User: The target is a PRD domain-containing protein from Staphylococcaceae.

Target sequence: MKITKILNNNVVISKINGEERIVMGAGIAFGKKNGQAIEKDKIDKIFRMTSDEQERMLTLIKELDDDVLLISQEIIVEANKLYKEPLSESIYISLTDHINYAIKRHKEGTVINNPLLYEIKRLYPDEYKIGLFGIDRIAKHFNLDMPKDEAGFIAMHIVNANMNESISNVYEIIKSPRVL

Starting binder: MTEKEKMIIFLERNIKKVSDDYNSFKAKKKANPGSKRKLEFYQFQMNIATKLLKKLKEEYKNA

Here is the predicted structure of the unmutated complex.
Amino acid sequence: MKITKILNNNVVISKINGEERIVMGAGIAFGKKNGQAIEKDKIDKIFRMTSDEQERMLTLIKELDDDVLLISQEIIVEANKLYKEPLSESIYISLTDHINYAIKRHKEGTVINNPLLYEIKRLYPDEYKIGLFGIDRIAKHFNLDMPKDEAGFIAMHIVNANMNESISNVYEIIKSPRVL
Amino acid sequence: MTEKEKMIIFLERNIKKVSDDYNSFKAKKKANPGSKRKLEFYQFQMNIATKLLKKLKEEYKNA
């Protein structure tokens, strides 16, 4: 498995079975050049994204700190333990984009409010605990004290990526008779 | 009124509020990266509130 392109310290492109794929791992590109072999023990994730998702991921990687995607990976690994099936790989895009933007907001002093924080904590407590893990990892890496509202947002991304609870139409849910 | 009943009402109002804000913002803005991100955030919030509401109604249905 050889490096086709280095995207950052933790992300490379490799051609696998005739397809270019994104390969991620802490320090996977350190001391490496294009054409060199990937150290297999450094591989955390090989992405199997659609071409549309891969384009979005490549664009995102250009804009973020090298370690944000690794933090997303840590969160997603914990979240996958909750479910029988792995979460959609699209969560890597949505969660990483959110974390990158959340760090920017926090550094700019923007106050945030998660209007569904209570409901997330009540109805998705396991996902909320993973959100708390996530803000702790961000705090340790970036020296930022993220509010619990952000733990709620991380939990929301996990909930949204859970394919076992697909609801695609807000109108249909509102039309349902009230049980009250 | 029970905690669950209060939460159902809150979620229904939240979905309507976010939907109204989404439609109002969409009507006033051209598509650009900043506007697109805000519209996506409204859609994300509505989707989560809808999942919470479904989960809560299913729990209440069994009580």

Advisor: All structures and binding outcomes here are computer predictions, not measurements.

User: The first candidate substitutes L56K in the binder's second helix, where the leucine rests against the target's L123. What happens?

Advisor: This is expected to hurt badly. The candidate has no reliable predicted placement on the target, so its contacts are unknown. A charged lysine is probably a poor cover for the greasy L123, and it may also be repelled by the target's nearby R122. The starting design remains the running best.

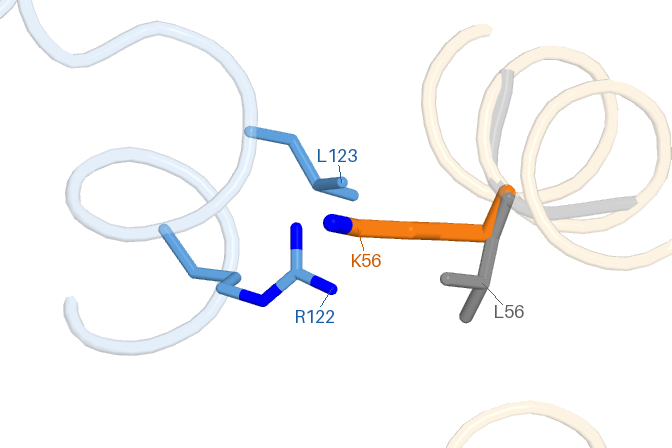
L56K overlaid on the earlier design's pose near R122 and L123, with the old side chain gray, the new one orange and target residues blue. Only one of the repeated predictions is pictured each time, with dashes for its possible hydrogen bonds; the discussion ignores those that don't recur across predictions.

User: On the same helix, F44 lies against the target's M156, H157 and N160. How does F44E fare?

Advisor: It is expected to hurt a great deal, and is dropped. The glutamate loses the ring's contacts and ends up near the target's D97, another negative charge. The binder changes position, and its N47 loses a hydrogen bond to the target's N160. Lost packing and charge repulsion probably both contribute.

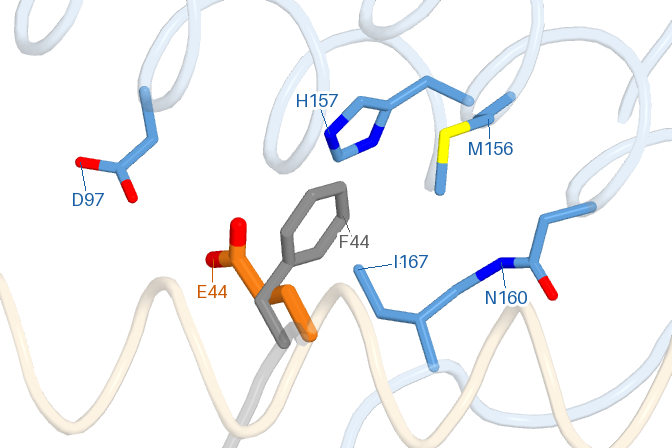
F44E with the target's D97, M156, H157 and N160.

User: Binder K51 hydrogen bonds to the target backbone at V159 and E165. What about K51E?

Advisor: Expect this one to hurt severely too. No dependable bound arrangement emerges. Lysine can donate hydrogen bonds to backbone carbonyl oxygens, whereas a charged glutamate cannot, which likely explains the loss. K51 stays.

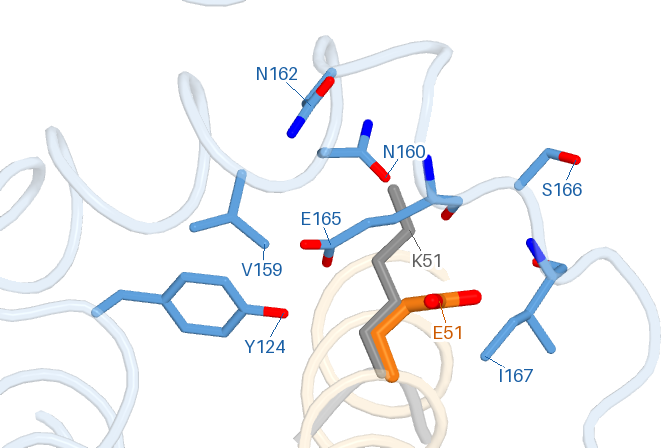
K51E overlaid on the earlier design's pose, near the target's V159, N160 and E165.

User: Binder I48 sits among the target's L116, M156, V159 and N160. What does I48F do?

Advisor: It is expected to hurt, so the running best stands. The ring reaches further, to the target's I120 and Y124, and the residue's backbone hydrogen bonds to N160. Over on the first helix, however, binder M7 loses the target's Y118 and R122, and binder F10 loses E119. The extra bulk may keep the two helices from seating together.

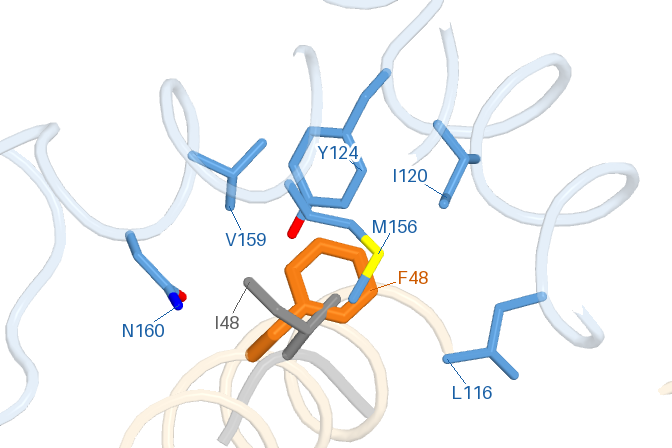
I48F among the target's L116, I120, Y124, M156 and V159.

User: K57, late in the binder's second helix, has no lasting contact with the target. How does K57D compare?

Advisor: No real change is expected, and it is not carried forward. The aspartate finds no partner either, though binder K51 now leans on the target's V159. Reversing a charge probably matters little at a position outside the interface.

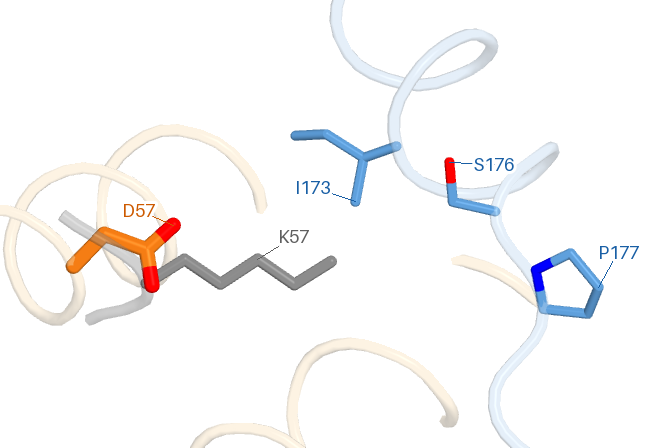
K57D with the target's I173, S176 and P177.

User: Binder F41, in the second helix, meets the target's F153. What comes of F41M?

Advisor: It is expected neither to help nor to hurt, and the running best keeps F41. Methionine does not maintain the contact with F153, which suggests that this pairing of rings contributes little.

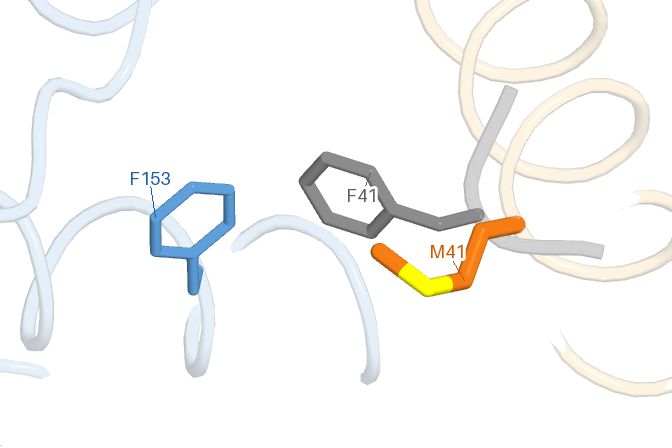
F41M beside the target's F153.

User: Now take E3V with F10I, both in the first helix. E3 hydrogen bonds to the target's Y118, and F10 lies against its E119.

Advisor: Together they are expected to hurt, and neither is kept. Both new side chains lack a stable partner, the binder settles differently, and its N47 loses the bond to the target's N160. Valine cannot replace glutamate's hydrogen bond, and isoleucine has less reach than phenylalanine, but this candidate cannot tell us which matters more.

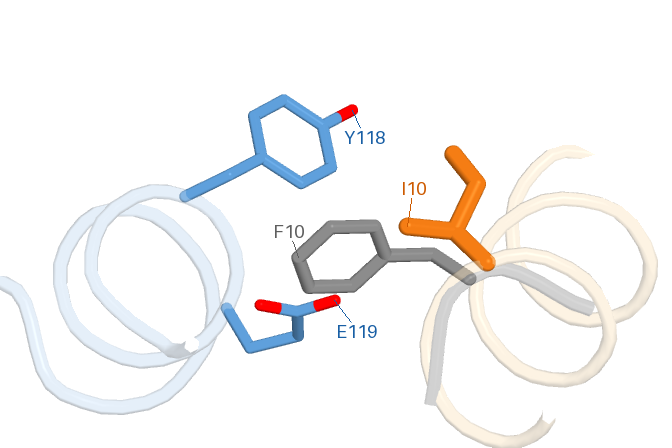
F10I near the target's Y118 and E119, with the old binder overlaid on the new pose.

User: What about E3R with E5Q? E3 has that bond to the target's Y118, while binder E5 holds no regular contact.

Advisor: This pair is also expected to hurt and is set aside. Arginine keeps the bond to Y118 but brings positive charge close to the target's R122. Q5 stays out of the interface, and binder I48 loses the target's L116. Repulsion is a plausible cause, although E5Q could share the blame.

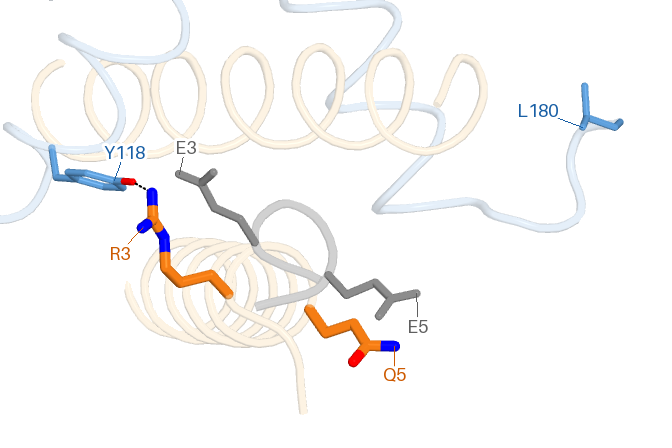
E3R and E5Q with the target's Y118 and L180.

User: Another candidate combines I8L and N47D. I8, in the first helix, has no consistent target partner, and N47, in the second, hydrogen bonds to the target's N160.

Advisor: The combination is expected to hurt heavily, leaving the running best unchanged. L8 remains unengaged, while D47 gives up the bond to N160 and rests against the target's I167. Binder I48 and K51 both lose their hold on the target's V159, despite new contacts elsewhere with P115 and Y101. Disruption around N160 looks the likelier cause, but the substitutions are not separated here.

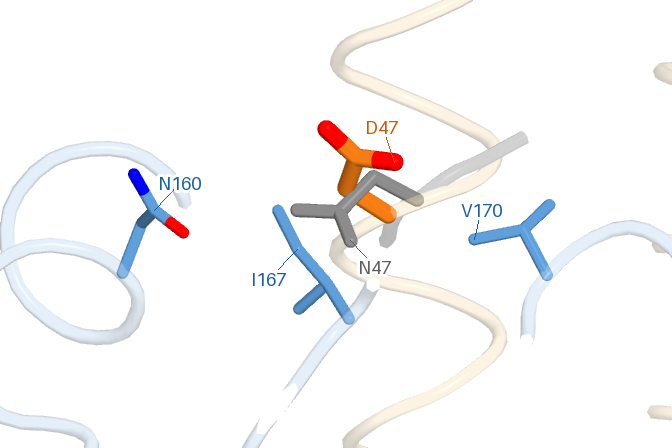
N47D with the target's N160, I167 and V170.

User: And K51I with K54S? K51 bonds to the target backbone at V159 and E165, and K54 only grazes the target's S166 and I167.

Advisor: They are expected to hurt sharply, and both are discarded. The prediction cannot place this binder with any certainty. Like glutamate, isoleucine cannot supply the lysine's hydrogen bonds, so the same explanation fits both substitutions at 51. The part played by K54S is unknown.

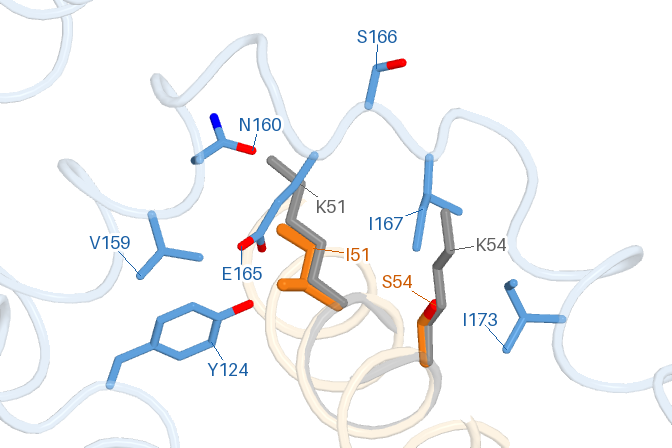
K51I and K54S overlaid on the earlier design's pose, near the target's V159, E165, S166 and I167.

User: What does I8T do alone, given that binder I8 has no regular contact with the target?

Advisor: It is expected to help, and this candidate becomes the running best. Threonine does not engage the target either. Nearby, binder E3 gains a salt bridge to the target's R122, and binder K4 no longer sits close to that same positive charge. The smaller, more polar side chain may let the first helix settle differently, though its own contacts do not explain the gain.

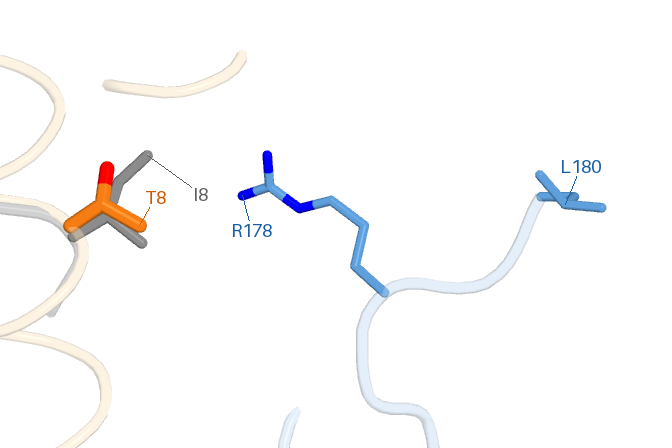
I8T with the target's R178 and L180.

User: With T8 in place, consider L52Y. This second-helix leucine nestles among the target's L116, E119, I120, L123 and Y124.

Advisor: That is expected to hurt greatly, so L52 stays. No trustworthy complex is predicted. The leucine occupies a mostly hydrophobic hollow, where tyrosine's larger ring and polar hydroxyl probably do not fit.

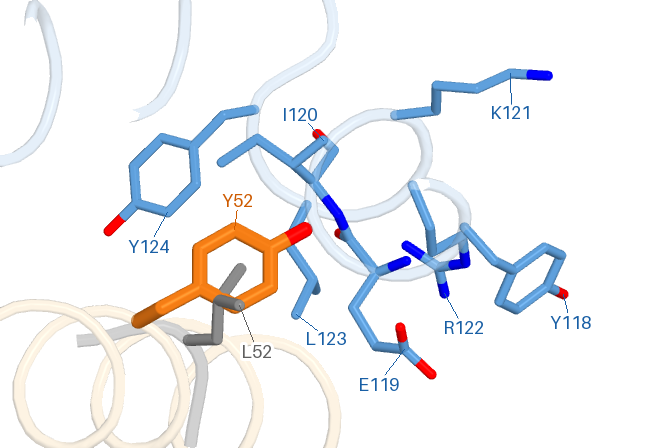
L52Y overlaid on the earlier design's pose, near the target's E119, I120, L123 and Y124.

User: Binder E3 now has both the hydrogen bond to the target's Y118 and the salt bridge to R122. How does E3Y fare?

Advisor: The substitution is expected to hurt and is not kept. Tyrosine trades both interactions for a hydrogen bond to the target's E119. The binder moves, and its L11 loses touch with E119. Each candidate that replaces E3 ranks lower, consistent with a preference for negative charge beside R122.

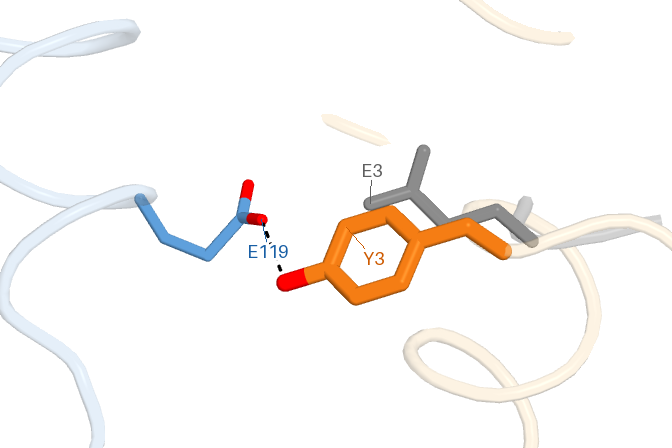
E3Y near the target's E119, with the old binder overlaid on the new pose.

User: What about L52R, at the leucine surrounded by the target's L116, E119, I120, L123 and Y124?

Advisor: It is expected to hurt badly, and the running best holds. The binder's placement again becomes too uncertain to describe. Although the target's E119 could in principle pair with arginine, both substitutions here suggest that a long or bulky polar side chain is a poor match for this hollow.

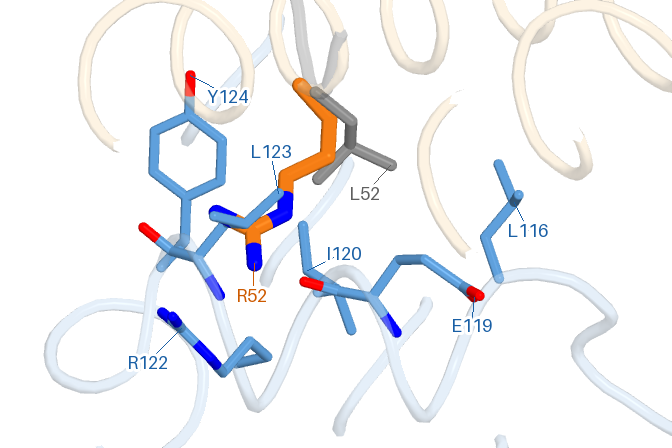
L52R overlaid on the earlier design's pose, near the target's L116, E119, I120 and L123.

User: Take F10Y with I48T. In the running best, F10 touches the target's L116 and E119, and I48 touches its L116, M156, V159 and N160.

Advisor: These are expected to help, and both join T8 in the new running best. Y10 stays against E119, gives up L116, and now rests on the target's P115 and hydrogen bonds to its backbone. T48 keeps L116 and M156, lets go of V159, and hydrogen bonds to N160. Each adds a hydroxyl that can find a polar partner without much extra bulk, unlike the earlier I48F. That may explain the gain, but neither substitution can be credited alone.

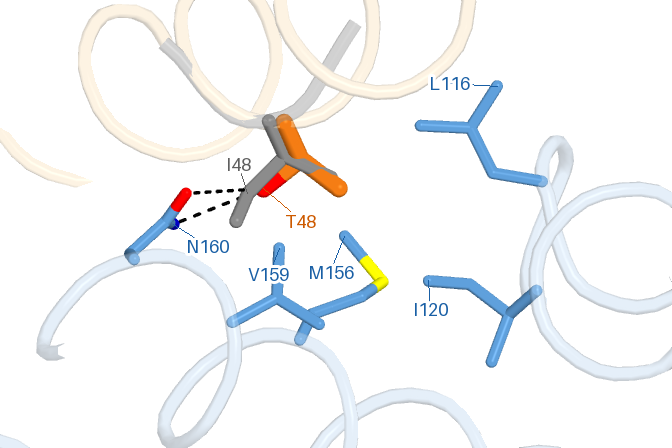
I48T among the target's L116, M156, V159 and N160.

User: S19, in the binder's first helix, makes no sustained contact with the target. What does S19A do?

Advisor: The expected effect is about nil, so S19 is retained. Alanine also stays clear of the target. It generally favors helices more than serine does, but no benefit shows here.

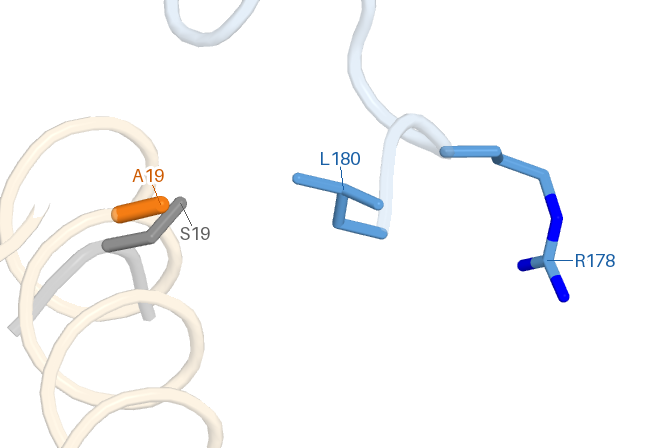
S19A with the target's R178 and L180.

User: And N47D by itself? Binder N47 currently hydrogen bonds to the target's N160 and sits against both N160 and V170.

Advisor: It is expected to hurt a great deal and is rejected. Aspartate merely brushes the target's N160 and I167. It is close to asparagine in size, but lacks the amide's hydrogen bond donor and carries a charge that is costly to bury. This suggests that N47D could account for the earlier loss alongside I8L, although that was on a different background.

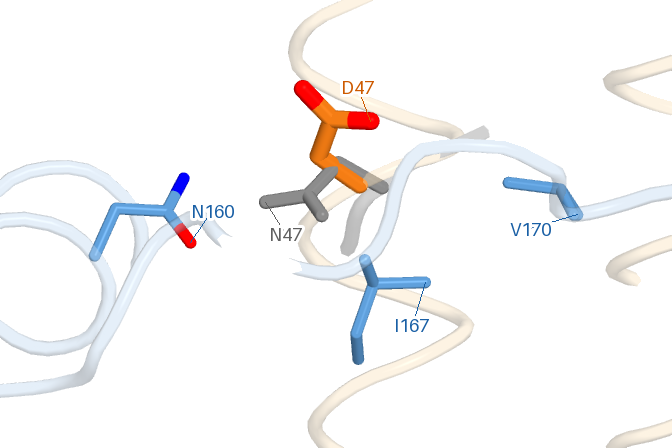
N47D beside the target's N160, I167 and V170.

User: Which design is best overall?

Advisor: The one carrying I8T, F10Y and I48T. It is predicted to bind better than the start, and its modelled interface is a confident one.

Final binder: MTEKEKMTIYLERNIKKVSDDYNSFKAKKKANPGSKRKLEFYQFQMNTATKLLKKLKEEYKNA

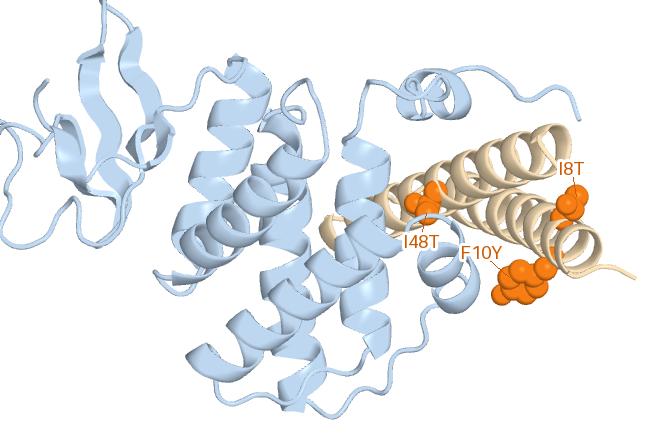
The whole final complex, with the target pale blue, the binder pale orange and the side chains that differ from the start as orange spheres.

User: What does this target want from a binder?

Advisor: The predictions favor a second helix that combines snug hydrophobic packing with specific hydrogen bonds. Binder L52 fills the hollow around the target's L116, I120, L123 and Y124, L56 covers L123, and F44 lies over M156 and H157. Beside them, binder N47 offers a neutral amide to the target's N160, and K51 donates hydrogen bonds to the backbone around V159.

On the first helix, they favor an acid at position 3, facing the target's Y118 and R122, and threonine at 8, which seems to act indirectly. Tyrosine at 10 and threonine at 48 are favored as a pair, bonding to the target's P115 backbone and N160 respectively. Binder positions 19, 41 and 57 tolerate the substitutions tried.

They argue against the charges tried at binder positions 44, 47, 52 and 56, against large rings at 48 or 52, and against giving up K51 or E3.